Researcher: An exposed tryptophan sits just ahead of the two active-site cysteines of our target, a bacterial thioredoxin.

The target's sequence is: MAIVHATDQTFPQEISNGTVLVDFWATWCGPCKMIAPVLEELDTEIGNDVKIVKVDVDNNQGTAADYQIMSIPSLLLFVDGELKAKTAGFMPKEALIDFINDNK

The starting design, a minibinder of 86 residues, is: SFYSDRFKELFKKMENPKLKKEFEEIMDFVKEQEFSPKEFLKIQKRVGKAYEPYWEEEELSEEQSKELLKALREAVDEVLEERKNR

Folding the sequences together gives this model.
Amino acid sequence: MAIVHATDQTFPQEISNGTVLVDFWATWCGPCKMIAPVLEELDTEIGNDVKIVKVDVDNNQGTAADYQIMSIPSLLLFVDGELKAKTAGFMPKEALIDFINDNK
Amino acid sequence: SFYSDRFKELFKKMENPKLKKEFEEIMDFVKEQEFSPKEFLKIQKRVGKAYEPYWEEEELSEEQSKELLKALREAVDEVLEERKNR
Repeated sequence: MAIVHATDQTFPQEISNGTVLVDFWATWCGPCKMIAPVLEELDTEIGNDVKIVKVDVDNNQGTAADYQIMSIPSLLLFVDGELKAKTAGFMPKEALIDFINDNK
Repeated sequence: SFYSDRFKELFKKMENPKLKKEFEEIMDFVKEQEFSPKEFLKIQKRVGKAYEPYWEEEELSEEQSKELLKALREAVDEVLEERKNR
């Protein structure tokens, strides 16, 4: 699967089915830049099993508010539309894999 | 808390006790204000823009630290001003 960039309008549909890892980010966020290549690697390795969705908080403030995003990067795991887990800050690829597996 | 873990580590290494104390006082004040998520993101945005040139550095100079503290104070003041108008 390719990484999806959701908007306030598309986000509900993007998280509704399957296992979805959501990354809340912004262009001004240095640690978000560190996670971006990690997410690309993750998508290459497990993108058939886990959908990766990115939400720019500057352009999608409604979604950020709905999930009470207080800091970025924030990573949320959804399974069939239900929020299962939330974490913040940089995580290397192996930690993200553990985060997903531990919470789906 | 955004950047706060990174800033805590940077300011723990800071040898200038005045700057270290100033950072701690600002963070204590922020904690007492109980800012909303939107307010925290605004603070993070202002500080993040100031920090972006330095985010790969392991230590900040005294001047860089003063710049970040100034950005943090200005961000907090802006959010408080907006709160008054709400």

How does the binder meet that tryptophan?

Modeller: Every structure and outcome here is computed rather than measured, reflecting how a prediction model rates each variant's interface. The tryptophan is target W28, and the binder's third helix lays Q44, K45 and K49 against it. One end of that helix covers the target loop from Q68 to I72, while the other reaches target G30, K33 and M34. Each mutant is built on the best design so far, the reference, and compared with it.

Researcher: Binder P37 rests on target Q68 and M70, and binder L41 on target I69, M70 and S71. What does P37L/L41Y do?

Modeller: Computed binding goes down, and the mutant has no reliable placement on the target. Two larger side chains may crowd the loop, but their effects can't be separated.

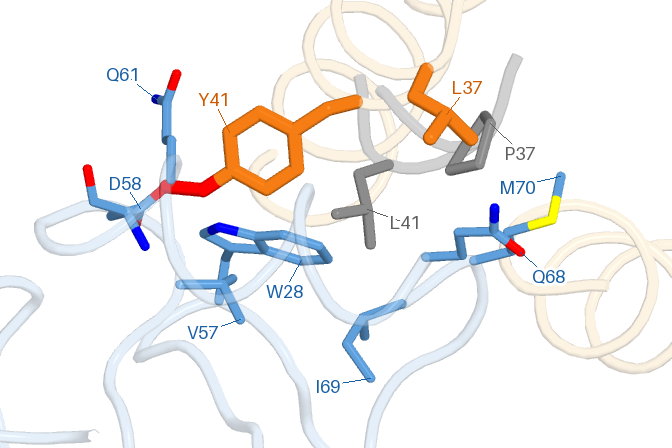
P37L/L41Y near target W28, I69 and M70, with old side chains in gray, new ones in orange and target residues in blue. In every panel, a dashed line is a polar contact in that particular model; the description keeps to bonds found in a majority of the models.

Researcher: Binder Q44 touches target W28 and S71 and hydrogen-bonds to the backbone of target I72. How about Q44F?

Modeller: Predicted binding is weaker, with the binder's position uncertain. A phenyl ring can't replace the amide's hydrogen bond, so it may leave a backbone group covered but without a partner.

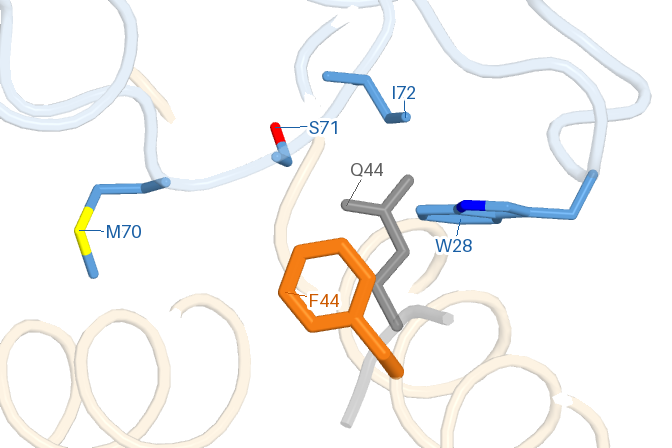
Q44F beside target W28, S71 and I72.

Researcher: Binder K45 lies against target W28 and forms a salt bridge with target D58. What happens with K45R?

Modeller: Computed binding holds about level, so the reference stays. Arginine makes the same contacts, as one long, positive side chain replacing another often can.

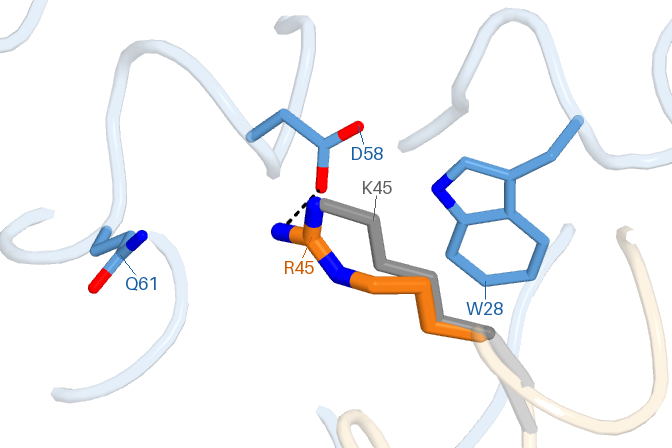
K45R with target W28, D58 and Q61.

Researcher: And E9D, in the binder's first helix, where the glutamate has no lasting contact with the target?

Modeller: It is predicted to be harmless, but isn't kept. The aspartate also stays off the target. Binder K49 loses its contact with target W28, at no evident cost.

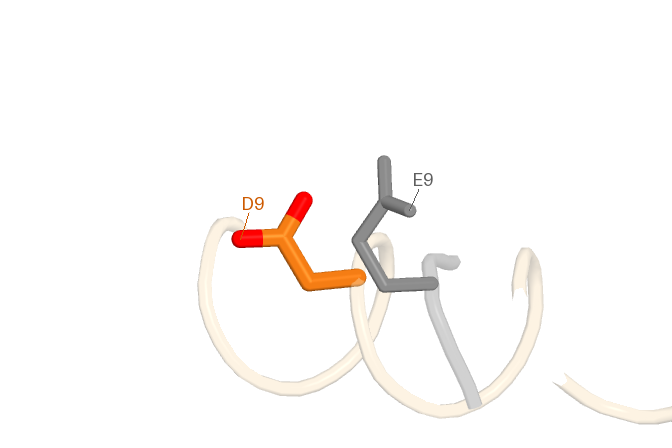
E9D, with no target residue near enough to draw.

Researcher: Binder F2, in the opening loop, leans on target S71. How does F2I fare?

Modeller: Predicted binding is about the same, and F2 stays. The mutant's placement is too doubtful to say whether isoleucine takes over that contact.

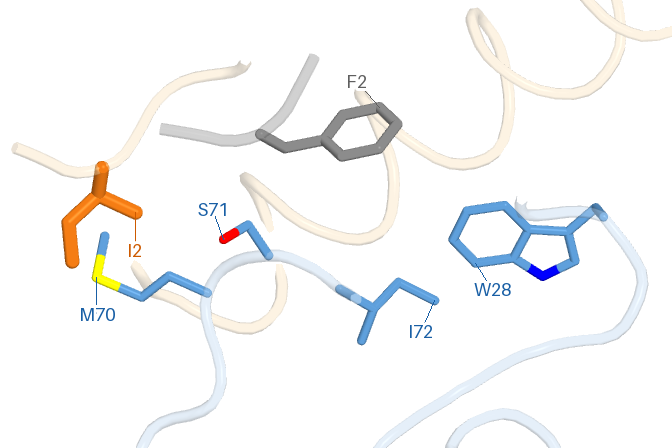
F2I laid onto the earlier design's pose, near target W28, M70 and S71.

Researcher: P37G/K45R changes the proline on target Q68 and M70, along with the lysine on target W28 and D58. What follows?

Modeller: Computed binding goes down, and no dependable arrangement emerges. Since K45R alone is neutral on this reference, suspicion falls on the glycine, which removes the proline ring and may loosen the start of the helix.

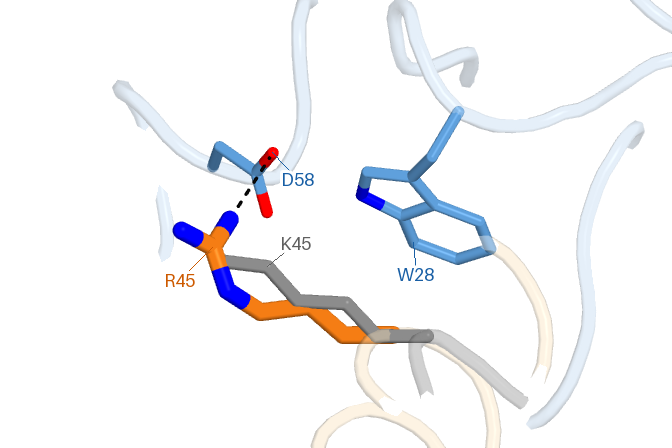
The K45R change of P37G/K45R, beside target W28 and D58.

Researcher: Neither binder R6, in the first helix, nor N16, in a loop, touches the target steadily. What about R6Q/N16S?

Modeller: Predicted binding is stronger, and this becomes the reference. Q6 only grazes target W28 and P31, and S16 stays clear. Binder D5, however, now meets target P31 and G89 and hydrogen-bonds to the backbone of target F90, while binder Q44 loses target S71. Removing the arginine may free its neighbour D5, though neither change is tested alone.

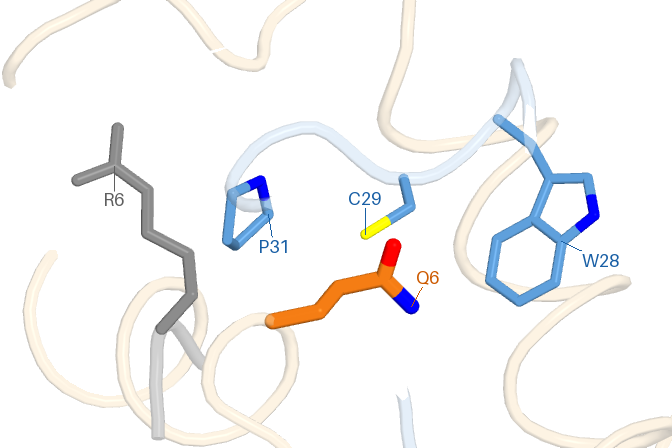
R6Q near target W28, C29 and P31, with the old binder laid onto the new pose.

Researcher: D5I/P37E replaces that aspartate on target P31, G89 and F90, plus the proline on target Q68 and M70. What is the result?

Modeller: The pair is predicted to be harmful, and its contacts can't be read with confidence. Isoleucine's side chain can't hydrogen-bond, and glutamate would put a charge near the target's methionine. Either could be responsible.

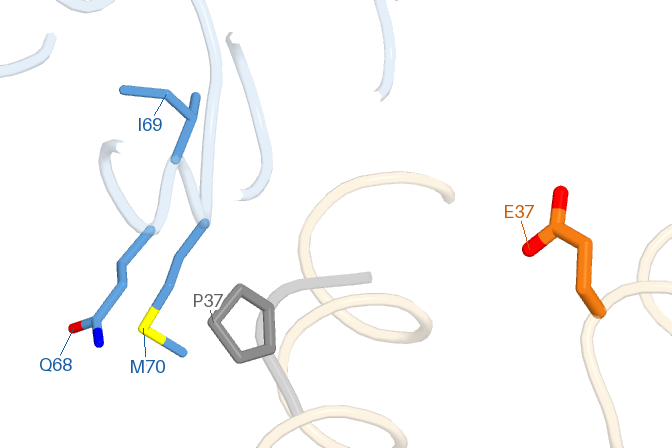
P37E laid onto the earlier design's pose, by target Q68, I69 and M70.

Researcher: What if only that proline on target Q68 and M70 changes, as P37Y?

Modeller: Computed binding goes down sharply. There is no trustworthy pose to inspect, but the large ring may fit poorly where compact proline sits, or the helix may need proline's constrained backbone.

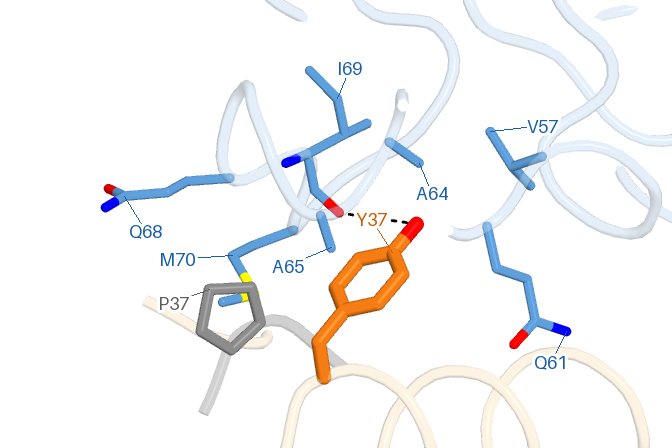
P37Y among target A64, A65, Q68 and M70.

Researcher: Binder F40 also presses against target M70. How does F40M do?

Modeller: It is predicted to be helpful and joins the reference. M40 still touches target M70, and binder Q44 regains target S71. A flexible hydrophobic chain plausibly settles against the target's methionine more easily than a rigid ring.

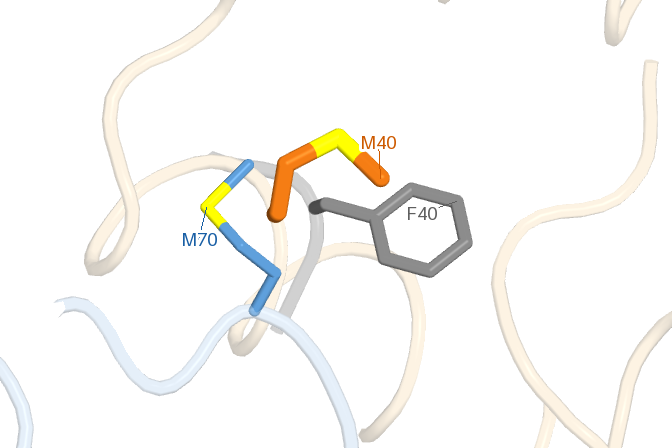
F40M next to target M70.

Researcher: And L41D, at the binder leucine covering target I69, M70 and S71?

Modeller: Predicted binding is much weaker, and the binder's placement is unresolved. The likely cost is twofold: hydrophobic packing disappears, and a carboxylate would have to shed water against a largely nonpolar patch.

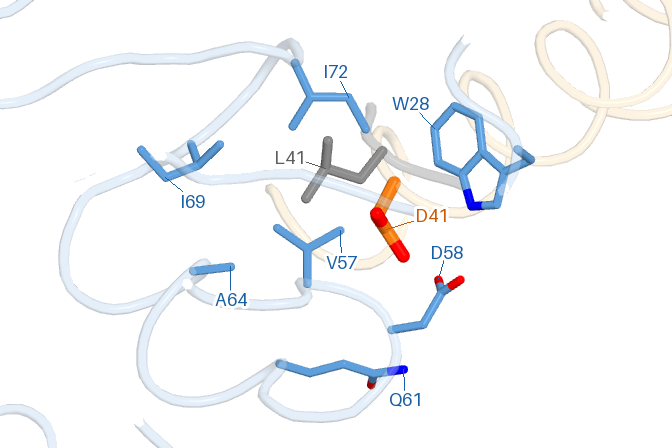
L41D with target W28, V57, D58, I69 and I72.

Researcher: Binder E52 forms a salt bridge with target K33. What does E52D do?

Modeller: Computed binding is essentially unchanged, so E52 remains. Aspartate keeps the bridge, and binder Y3 picks up target S71. Charge may matter more than reach here.

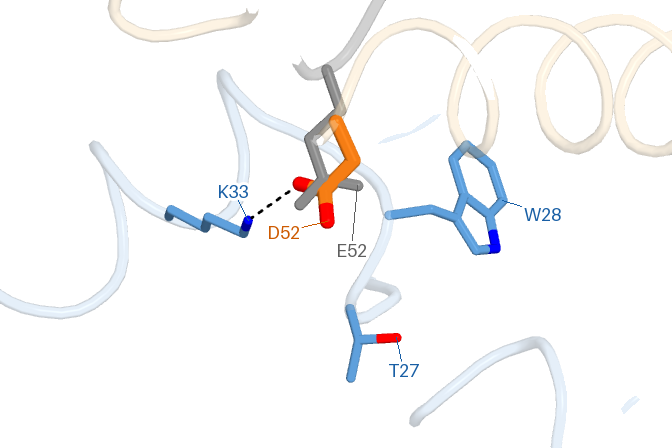
E52D near target T27, W28 and K33.

Researcher: Binder K45 still sits on target W28 and pairs with target D58. What does K45R do on the present reference?

Modeller: Computed binding goes up, and the arginine is carried forward. It keeps both contacts, while binder L41 trades target I69 for I72 and gains a backbone-to-backbone hydrogen bond with target M70. The same change is neutral on the starting design, so the intervening changes may let it seat the helix better.

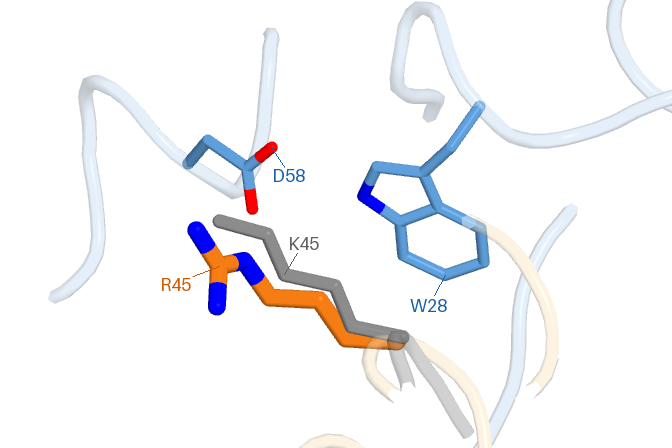
K45R alongside target W28 and D58.

Researcher: P37Y/Q44W replaces the proline on target Q68 and M70 and the glutamine on target W28, S71 and I72. How does that turn out?

Modeller: It is predicted to be very harmful. The binder shifts: Y37 touches target A64, A65 and M70 and hydrogen-bonds to the I69 backbone, while W44 meets target W28 and M70. Binder D5 leaves target P31, G89 and F90 for S71. The new contacts apparently can't repay the lost hydrogen bonds to the target's I72 and F90 backbones, and P37Y is already costly alone on an earlier reference.

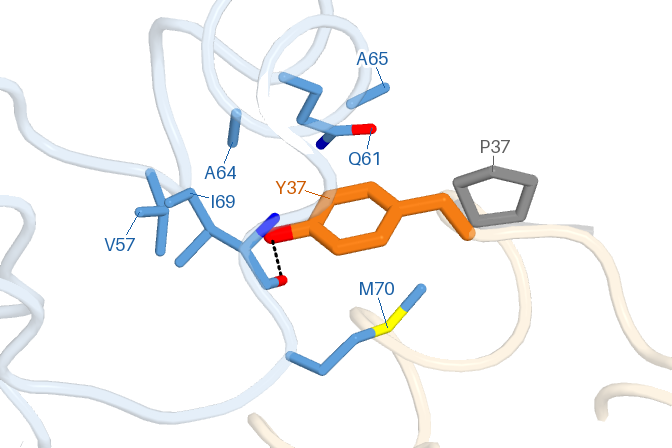
P37Y near target A64, A65, I69 and M70, with the old binder laid onto the new pose.

Researcher: Binder E15, in a loop, and R46, in the third helix, have no persistent target contacts. What about E15K/R46L?

Modeller: Predicted binding is stronger, and both changes enter the reference. Neither new residue holds a contact with the target, so the contacts don't explain the gain, and neither can be credited separately.

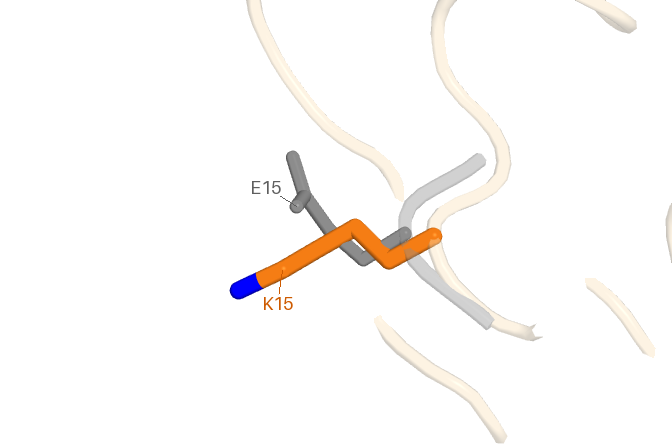
E15K, with no target residue within drawing range.

Researcher: Binder Q6 brushes target W28 and P31, and binder E52 now touches target W28 as well as bridging to K33. What does Q6V/E52Q give?

Modeller: Computed binding goes down. V6 contacts target C29, while Q52 only skims target T27 and W28. Among other rearrangements, binder L41 loses its backbone bond to target M70. Losing the salt bridge is a plausible cause, given that E52D is tolerated, but the valine may contribute.

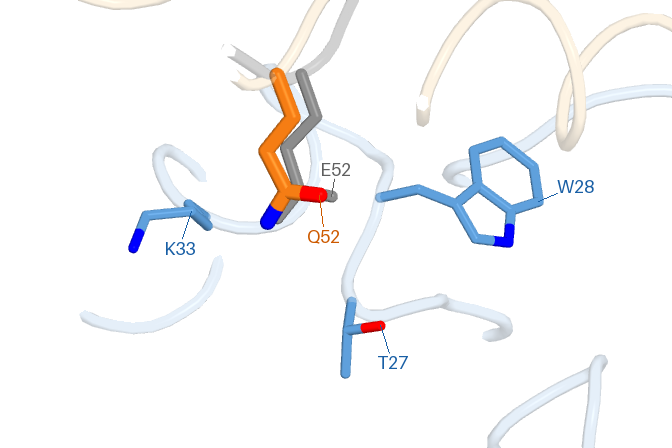
E52Q beside target T27, W28 and K33.

Researcher: How about P37V, putting a small branched side chain where the proline meets target Q68 and M70?

Modeller: Predicted binding is far weaker. Valine touches target A64, A65, Q68, I69 and M70, and binder Q44 gains a hydrogen bond to that methionine's backbone. Yet binder L41 loses both its packing and its backbone bond there, and binder Y3 leaves target S71. Proline's shape probably helps its neighbours sit well, which wider contact doesn't replace.

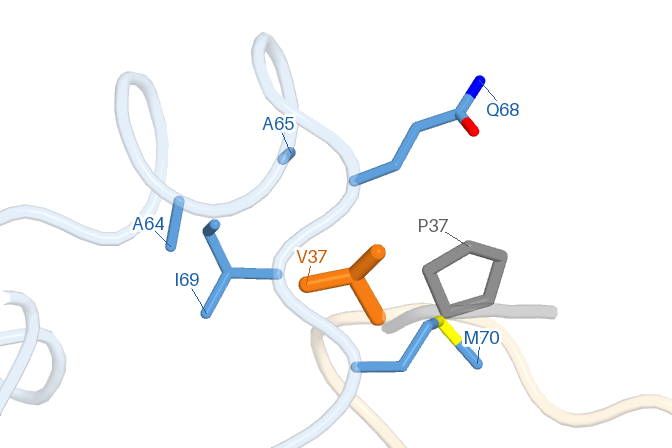
P37V among target A64, A65, Q68, I69 and M70.

Researcher: Which design is best overall?

Modeller: The one carrying R6Q/E15K/N16S/F40M/K45R/R46L. Its predicted binding is much stronger than the starting design's, and its interface is confidently modelled.

Its sequence is: SFYSDQFKELFKKMKSPKLKKEFEEIMDFVKEQEFSPKEMLKIQRLVGKAYEPYWEEEELSEEQSKELLKALREAVDEVLEERKNR

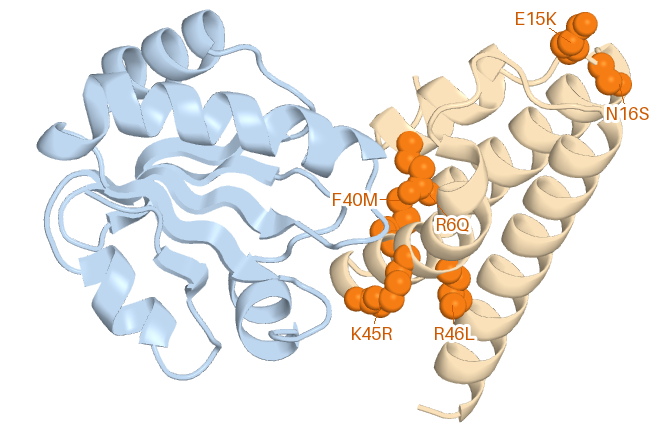
The whole final complex, with the target in pale blue, the binder in pale orange and side chains that differ from the start as orange spheres.

Researcher: So what does this target want from a binder?

Modeller: The predictions favor a helix that lays long side chains around target W28, with opposite charges on either side: binder R45 for target D58, and an acid at binder 52 for target K33. Binder W55 covers target G30 and M34, though no mutant tests it. Along the target's M70 loop, they favor proline at binder 37, methionine over phenylalanine at 40, and leucine at 41. They also favor polar side chains that reach the target's backbone, binder Q44 to I72 and binder D5 to F90, although D5 is only changed as part of a pair.

They disfavor an acid at binder 41, aromatic rings at 44 and, less certainly, a neutral residue at 52. Every mutant that replaces binder P37 has weaker predicted binding. Positions without steady target contact are still worth varying, and a conservative change that is neutral in one design can raise computed binding in a later one.